# An antibody Fv against a bacterial response regulatory domain

The binder covers two helical stretches and their neighbouring loops on a bacterial response regulatory domain-containing protein. This surface mixes hydrophobic side chains with charged residues and exposed backbone.

Target sequence: MNVLIVDDALVIRKNLTKFFNNLGHKVLSEAKNGAEAVVLCKTINEKIDLITMDITMPEMDGIEATKLIKEILPDVNIIMITSHGQEELVSESLKVGAKNFVLKPITEEKLEHVIGTLYKEYAKEEDEELIDEA

Starting Fv: VH: EVQLLESGGGLVQPGGSLRLSCAASGFTLSDKFMAWVRQAPGKGLEWVSLLNGNRGQRYYADSVKGRFTISRDNSKNTLFLQMNRLRVEDTAVYFCVRVDTKLQGVFELWGRGTLVTVSS VL: DIQMTQSPSTLSASVGDRVTMTCRASQTITNLLAWYQQKPGKAPKLLIYQASKLQSGIPSRFSGSGSGTEFTLTISSLQPDDVATYYCQQYLLFWTFGLGTKVEIK

Modelled complex:
Amino acid sequence: MNVLIVDDALVIRKNLTKFFNNLGHKVLSEAKNGAEAVVLCKTINEKIDLITMDITMPEMDGIEATKLIKEILPDVNIIMITSHGQEELVSESLKVGAKNFVLKPITEEKLEHVIGTLYKEYAKEEDEELIDEA
Amino acid sequence: EVQLLESGGGLVQPGGSLRLSCAASGFTLSDKFMAWVRQAPGKGLEWVSLLNGNRGQRYYADSVKGRFTISRDNSKNTLFLQMNRLRVEDTAVYFCVRVDTKLQGVFELWGRGTLVTVSS
Amino acid sequence: DIQMTQSPSTLSASVGDRVTMTCRASQTITNLLAWYQQKPGKAPKLLIYQASKLQSGIPSRFSGSGSGTEFTLTISSLQPDDVATYYCQQYLLFWTFGLGTKVEIK
Repeated sequence: MNVLIVDDALVIRKNLTKFFNNLGHKVLSEAKNGAEAVVLCKTINEKIDLITMDITMPEMDGIEATKLIKEILPDVNIIMITSHGQEELVSESLKVGAKNFVLKPITEEKLEHVIGTLYKEYAKEEDEELIDEA
Repeated sequence: EVQLLESGGGLVQPGGSLRLSCAASGFTLSDKFMAWVRQAPGKGLEWVSLLNGNRGQRYYADSVKGRFTISRDNSKNTLFLQMNRLRVEDTAVYFCVRVDTKLQGVFELWGRGTLVTVSS
Repeated sequence: DIQMTQSPSTLSASVGDRVTMTCRASQTITNLLAWYQQKPGKAPKLLIYQASKLQSGIPSRFSGSGSGTEFTLTISSLQPDDVATYYCQQYLLFWTFGLGTKVEIK
């Protein structure tokens, strides 16, 4: 998958890049706030399949960014990166179009699990279509 | 010399169709973000459509969705706007625009425009 | 949908005057605002991007300021060549222009 990483902390962006590369995914670019993420969604020449989105960031937070990005790229998968105690914000993010979330601290295993959930959702839809044919 | 030259404007009846062309010179259009912007006589500017470089993603203003189609022919280095089911309110000068992605999406290079008049 | 409101719609001033016009966004656009100059019968020309950054080749008497929802274009000393209509444009979510401010010499 082609991935966009959005987080204001450089260390977190570097860790996520490492994890995605280890899992066989391509990191197209990084953004340090929500507004940069929105701009990249409009200006990157490559298809973006997945965005990891931190909730709390300067300039524009992840909830507002998620809302705007879903208007530009309705089919993109957005996974929120959350901290303990952000349950209300996670709920709000899902309402505006986020697909799922990952709780900090972020690990390669947590990322692999959440990505695997996306593939399981796709496979479930295909099984429903095959049942209807039969 | 880097230039954009629009053509294909003219007088058309409501419900009619026109195809606008924009010839690019001095640069290769195929990987550029290109847009159409219009200006009704004596009025302000309105973004109409955008074609995203190599991805080929197309965006439209709500006022033209389903009626207008942006496209390009890379062999001719030319951008197009197919306008169908034209309305009187589509009357405007139509500008071809190159979008500067390094400057985060500003409209940096403009053609001279071509006039489209929709009237009975 | 982000609305842009410009004021005043028309502004008359004398050569040498400091001229200020404003642009308001219906929601925050951070600094993703551009200013364009348009003379009659001509295409618009980019003056300012990212709210305050001067485009190459634009005279230094032009300046922009603001962020969030409130933005200002200033001409420090109005010249005859500055007679034009000025448009602001947000480019955070798609592209929306203000209705313009027409600048005239008294």

Numbering is sequential along each chain, and binder residues are labelled heavy or light. All structures and changes in binding described here are computed, not measured.

## Heavy CDR2 and light CDR3

The first variant has histidine in place of heavy Gly53, which grazes target Asn45, and tyrosine in place of light Phe94, which grazes target Lys42 and Glu71. It is predicted to be a far worse binder than the starting design. No reliable pose emerges. Crowding is plausible, since both residues grow.

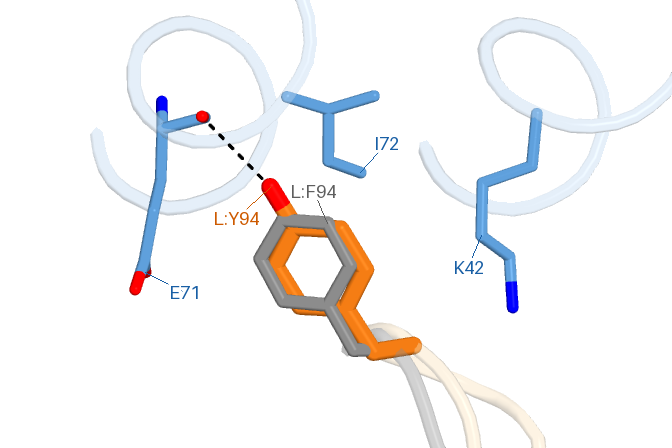
Tyrosine in place of light Phe94 near target Lys42, Glu71 and Ile72, with the old side chain gray, the new one orange and the target blue. These views use one predicted model apiece and draw its polar contacts as dashes; the description keeps to bonds found in a majority of the models.

Next come lysine in place of heavy Arg55, tryptophan in place of heavy Gln104 and valine in place of light Leu92. The arginine hydrogen-bonds to the backbone of target Cys41, Ile44 and Asn45, the glutamine touches target Val39, and the leucine covers target Ala35, Val38, Met60 and Leu68. The combination is strongly unfavorable for predicted binding. The complex is too uncertain to show why.

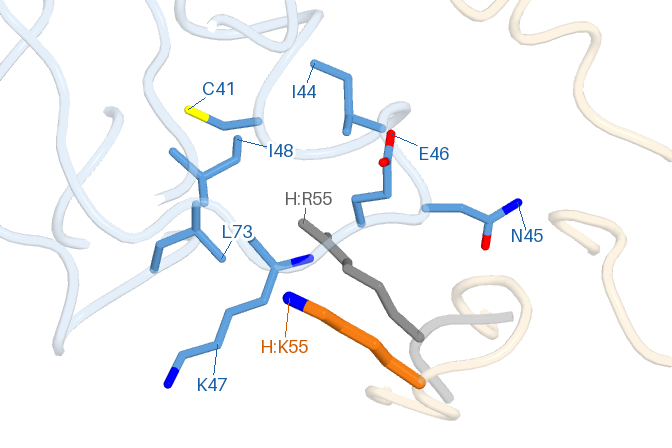
Lysine in place of heavy Arg55, beside target Cys41, Ile44, Asn45, Glu46 and Lys47.

Tyrosine in place of heavy Asn54 and phenylalanine in place of light Tyr91 alter residues whose backbones bond to target Asn45 and Lys42, respectively. Computed affinity falls sharply relative to the start. Without a dependable pose, the cause stays open.

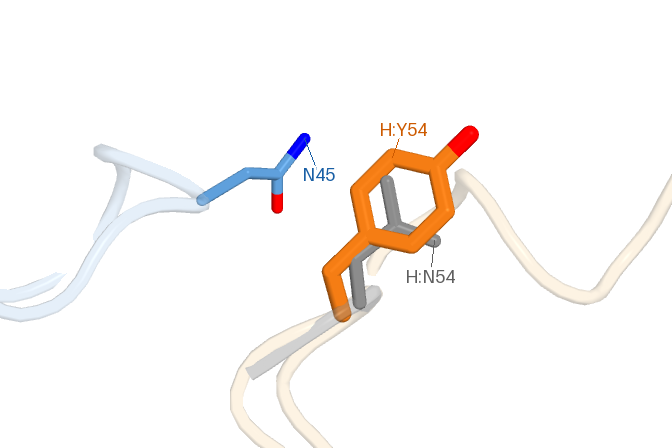
Tyrosine in place of heavy Asn54, beside target Asn45.

Histidine in place of light Tyr91 changes that partner of target Lys42 alone. This variant is predicted to bind about as well as the start, which remains the best design so far. The backbone bond persists, suggesting that it does not require tyrosine.

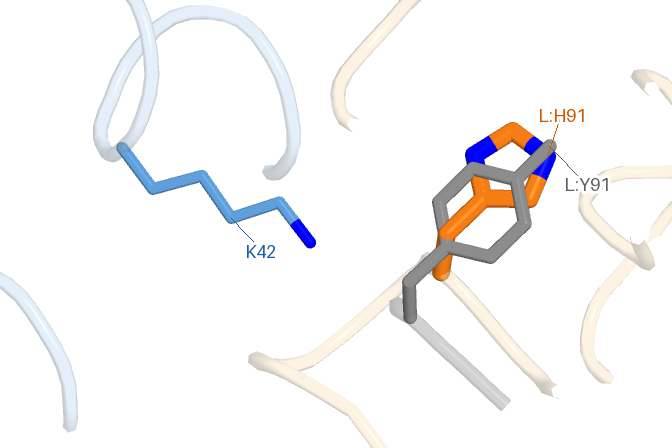
Histidine in place of light Tyr91, beside target Lys42.

Lysine in place of heavy Asn52 lengthens a residue that only brushes target Lys42, Ile44 and Asn45. The replacement is favorable for predicted binding and is carried forward. The lysine lies against target Lys42 and hydrogen-bonds to the backbone of target Cys41 and Ile44. Carbonyl oxygens exposed at the end of a helix suit a positively charged donor, which probably explains the gain. The backbone of heavy Gly53 also gains a bond to target Asn45.

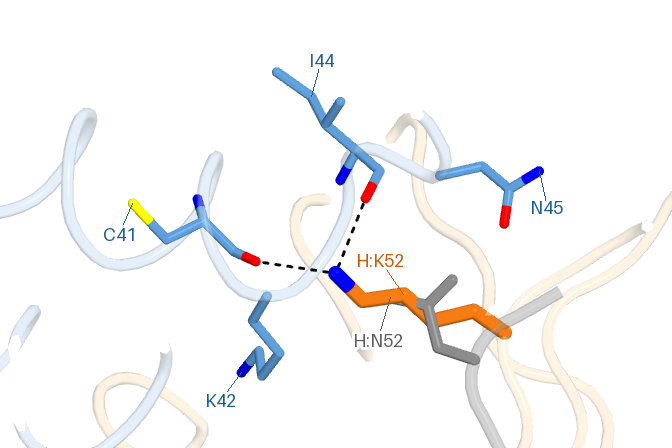
Lysine in place of heavy Asn52, with target Cys41, Lys42, Ile44 and Asn45.

## Contacts around the target helices

One variant combines glycine in place of heavy Leu103, glutamate in place of heavy Gln104 and phenylalanine in place of light Leu93. The first position has no lasting target contact, the second touches target Val39, and the third meets target Glu71 and Ile72. Modelled affinity drops far below that of the best design so far. No trustworthy pose is available to separate their effects.

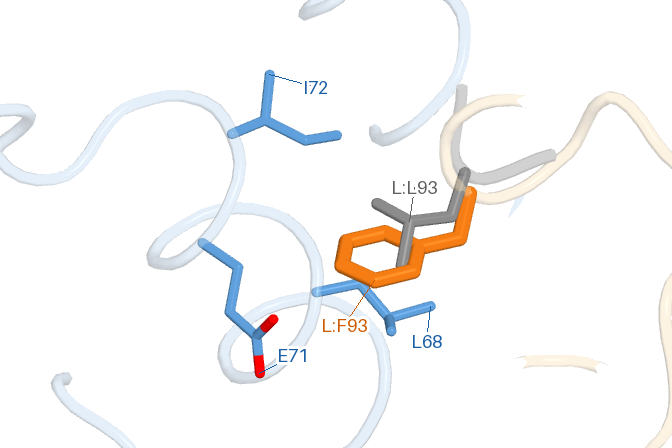
Phenylalanine in place of light Leu93, with target Leu68, Glu71 and Ile72.

Tyrosine in place of light Thr30 enlarges a residue resting on target Ala35 and Glu59. The variant is a much worse predicted binder than the best design so far. Its placement is uncertain, though the ring may be hard to accommodate in this version of the Fv.

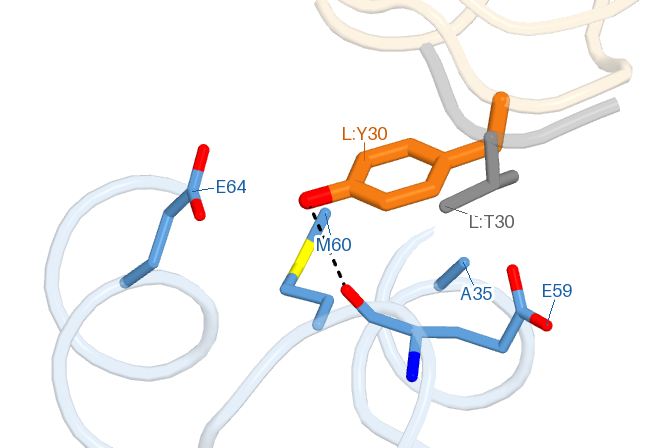
Tyrosine in place of light Thr30, near target Ala35, Glu59, Met60 and Glu64.

Isoleucine in place of heavy Phe33 removes a ring spanning target Thr43, Ile44 and Asn45. This is unfavorable for computed binding. Isoleucine reaches only target Thr43, so reduced coverage may contribute in this background.

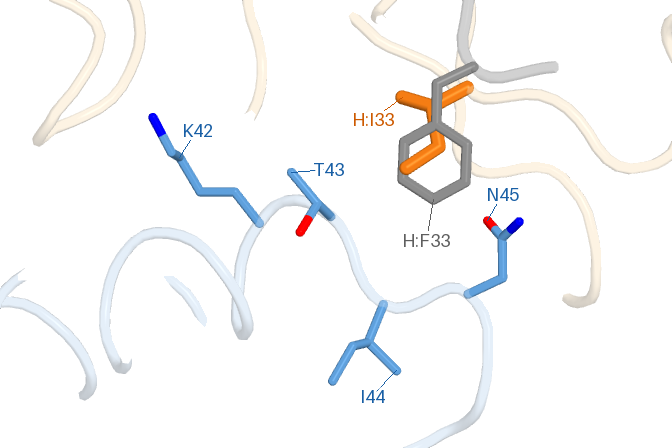
Isoleucine in place of heavy Phe33, facing target Lys42 through Asn45.

Serine in place of light Thr30 trims a methyl group from the residue touching target Ala35 and Glu59. Predicted affinity roughly matches the best design so far, and threonine stays. Serine hardly reaches either partner, suggesting that those threonine contacts add little.

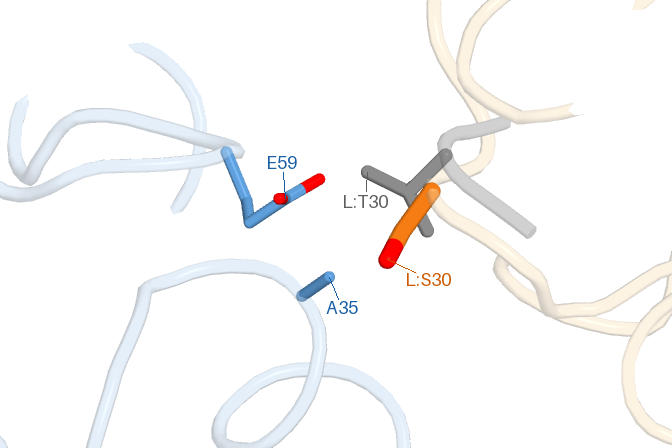
Serine in place of light Thr30, near target Ala35 and Glu59.

## The hydrophobic patch from target Ala35 to Ile72

Glutamate in place of heavy Tyr59 exchanges a side chain that leans on target Ile72 and hydrogen-bonds to its backbone. The variant is expected to bind worse than the best design so far. The bond disappears and little contact remains. A short, charged side chain is probably a poor cover for isoleucine.

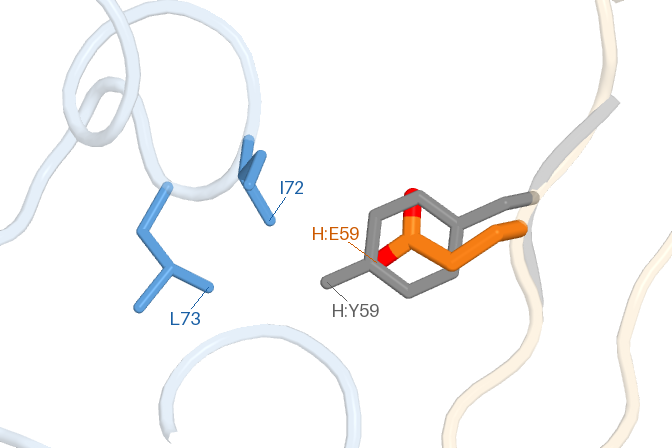
Glutamate in place of heavy Tyr59, near target Ile72 and Leu73.

Phenylalanine in place of light Leu92 puts a ring where leucine meets target Ala35, Val38, Met60 and Leu68. The replacement is about neutral for predicted binding and is not kept. The ring adds target Val39, but light Thr30 loses its contacts and light Leu93 leaves target Glu71, so gains and losses may cancel.

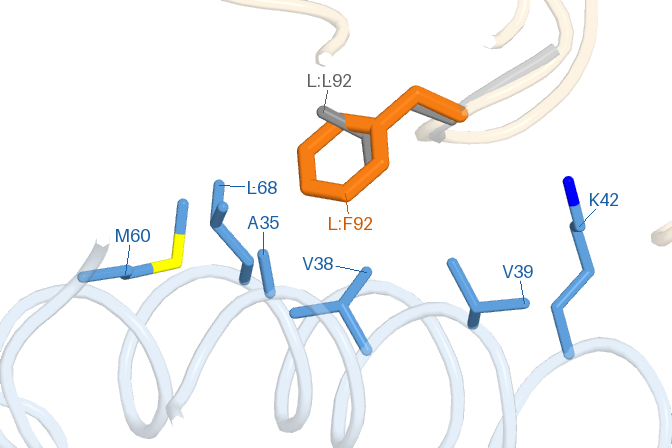
Phenylalanine in place of light Leu92 among target Ala35, Val38, Val39, Met60 and Leu68, with the old binder overlaid on the new pose.

Phenylalanine in place of both heavy Tyr59 and light Leu93 alters two neighbours of target Ile72, the leucine also touching target Glu71. Computed affinity increases, making this the best design so far. Light Phe93 adds contact with target Leu68. Heavy Phe59 still lies against target Ile72, while heavy Gln57 takes over the backbone bond. Fuller hydrophobic coverage is a likely reason, although neither replacement can be credited alone.

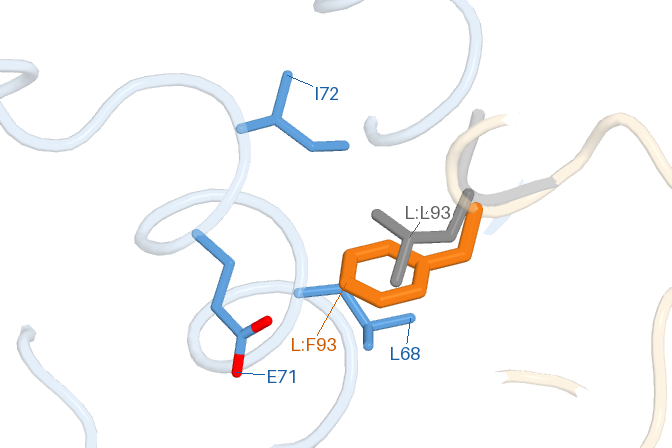
Phenylalanine in place of light Leu93, facing target Leu68, Glu71 and Ile72.

## The CDR1 loops and their neighbours

On this new background, isoleucine in place of heavy Phe33 removes the ring from target Thr43 and Asn45. The variant is a worse predicted binder than the best design so far. Only the side-chain contact with target Thr43 survives, and a backbone bond to target Asn45 passes from heavy Asn54 to heavy Asp31. Lost coverage may again contribute.

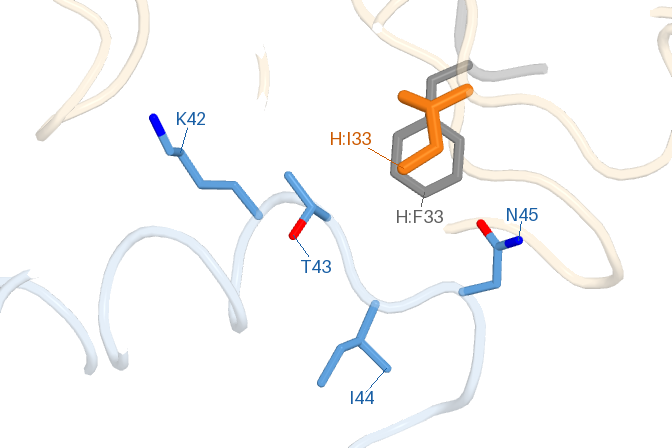
Isoleucine in place of heavy Phe33, beside target Lys42 through Asn45.

Glycine in place of heavy Leu103, which has no stable target partner, accompanies tyrosine in place of light Thr30, now only skimming target Ala35 and Glu59. The pair is strongly unfavorable for modelled binding. Tyrosine covers target Ala35, Glu59 and Met60 and bonds to the glutamate's backbone, but light Phe94 loses its hold on target Lys42 and Ile72. Those losses, or a heavy CDR3 loosened by glycine, may outweigh the new contacts.

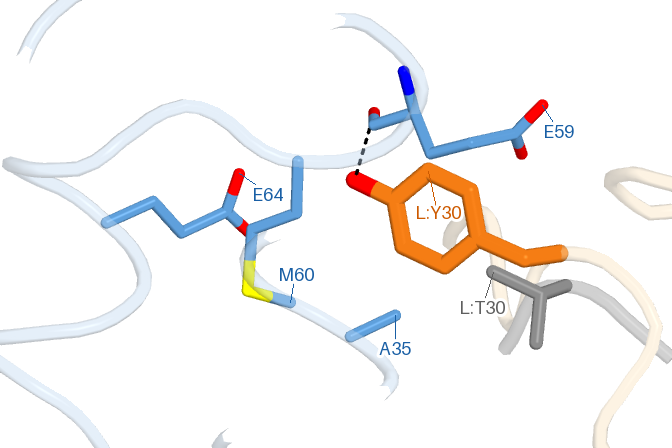
Tyrosine in place of light Thr30, with target Ala35, Glu59, Met60 and Glu64.

Another variant has isoleucine in place of heavy Phe33, glutamate in place of heavy Gln104 and tyrosine in place of light Thr30. The phenylalanine touches target Thr43 and Asn45, the glutamine meets target Val39, and the threonine skims target Ala35 and Glu59. Predicted affinity decreases relative to the best design so far. Isoleucine keeps both contacts and tyrosine reaches target Met60, but the pose shifts and heavy Gln57 loses its bond to target Ile72. Glutamate scarcely meets target Val39, perhaps because charge suits that nonpolar neighbour poorly.

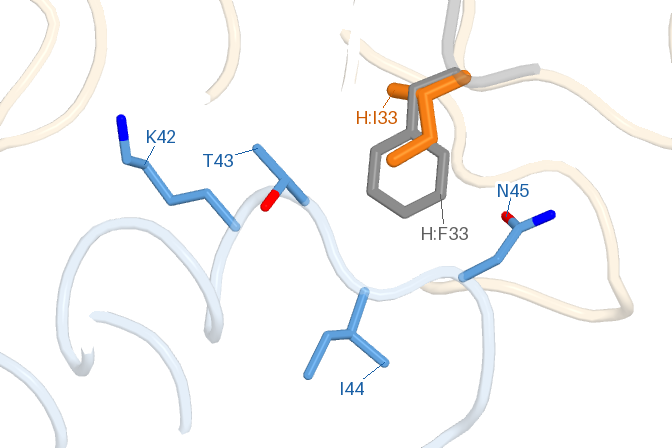
Isoleucine in place of heavy Phe33 near target Lys42 through Asn45, with the old binder overlaid on the new pose.

Valine in place of heavy Phe33 comes with leucine in place of light Tyr91 and tyrosine in place of light Phe93. The old residues contact, in turn, target Thr43 and Asn45; target Lys42; and target Leu68, Glu71 and Ile72. Together the replacements are highly unfavorable for predicted binding. Leucine keeps the backbone bond to target Lys42 and tyrosine bonds to target Glu71, but valine hardly reaches its partners. Heavy Gln104 and light Phe94 also lose packing, which a new hydrogen bond may not repay.

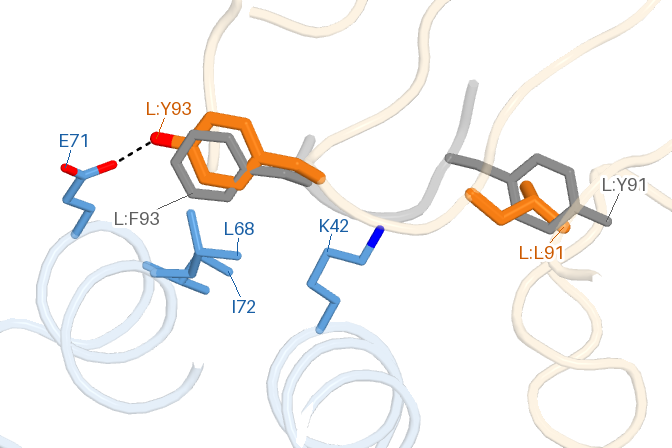
Tyrosine in place of light Phe93 and leucine in place of light Tyr91, with target Lys42, Leu68, Glu71 and Ile72.

Phenylalanine in place of heavy Leu29 joins isoleucine in place of heavy Phe33 and tyrosine in place of light Thr30. The leucine has no persistent target contact, the old ring touches target Thr43 and Asn45, and the threonine grazes target Ala35 and Glu59. Computed affinity rises above that of the best design so far, and all three are kept. Light Tyr30 covers target Ala35, Glu59 and Met60, heavy Ile33 touches target Thr43, and heavy Phe29 has no steady partner on the target. These contacts do not explain why two replacements that fare poorly alone are accepted here. Heavy Phe29 might reshape its loop from within, but no variant isolates it.

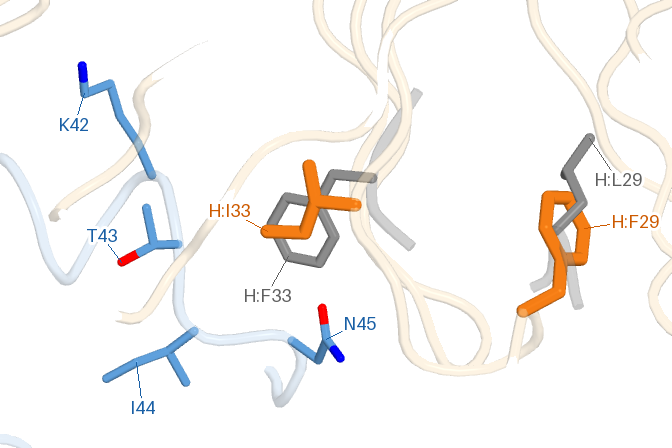
Isoleucine in place of heavy Phe33 and phenylalanine in place of heavy Leu29, with target Lys42 through Asn45.

## The whole interface

That variant is the best overall, with a confidently modelled interface and far better predicted binding than the start. It carries heavy Phe29, Ile33, Lys52 and Phe59, and light Tyr30 and Phe93.

Final Fv: VH: EVQLLESGGGLVQPGGSLRLSCAASGFTFSDKIMAWVRQAPGKGLEWVSLLKGNRGQRFYADSVKGRFTISRDNSKNTLFLQMNRLRVEDTAVYFCVRVDTKLQGVFELWGRGTLVTVSS VL: DIQMTQSPSTLSASVGDRVTMTCRASQTIYNLLAWYQQKPGKAPKLLIYQASKLQSGIPSRFSGSGSGTEFTLTISSLQPDDVATYYCQQYLFFWTFGLGTKVEIK

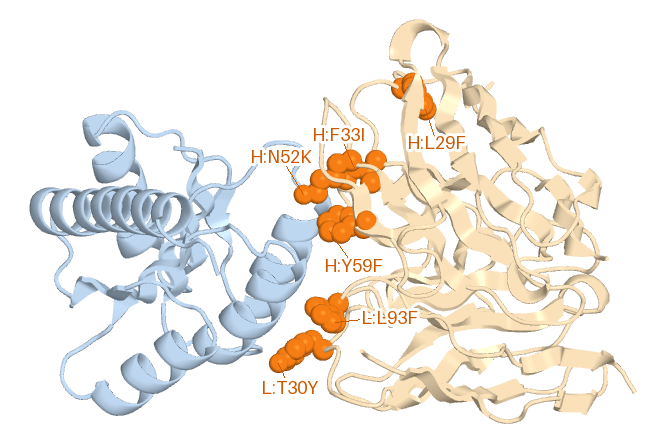
The final complex, with the target pale blue, the binder pale orange and side chains that differ from the start as orange spheres.

The predictions favor a long, positively charged donor at heavy 52, reaching the backbone of target Cys41 and Ile44. This is the only gain traced to a single replacement. Around it, binder backbone groups hold target Lys42 and Asn45. They also favor hydrophobic cover: phenylalanines together at heavy 59 and light 93 around target Ile72, and leucine or phenylalanine at light 92 over target Ala35, Val38 and Met60.

Tyrosine at light 30 and isoleucine at heavy 33 are favored only in combination with heavy Phe29. Otherwise, a small residue at light 30 and phenylalanine at heavy 33 fare better. The predictions argue against glutamate at heavy 59. They also caution against glycine at heavy 103 and glutamate or tryptophan at heavy 104, although these appear only alongside other replacements.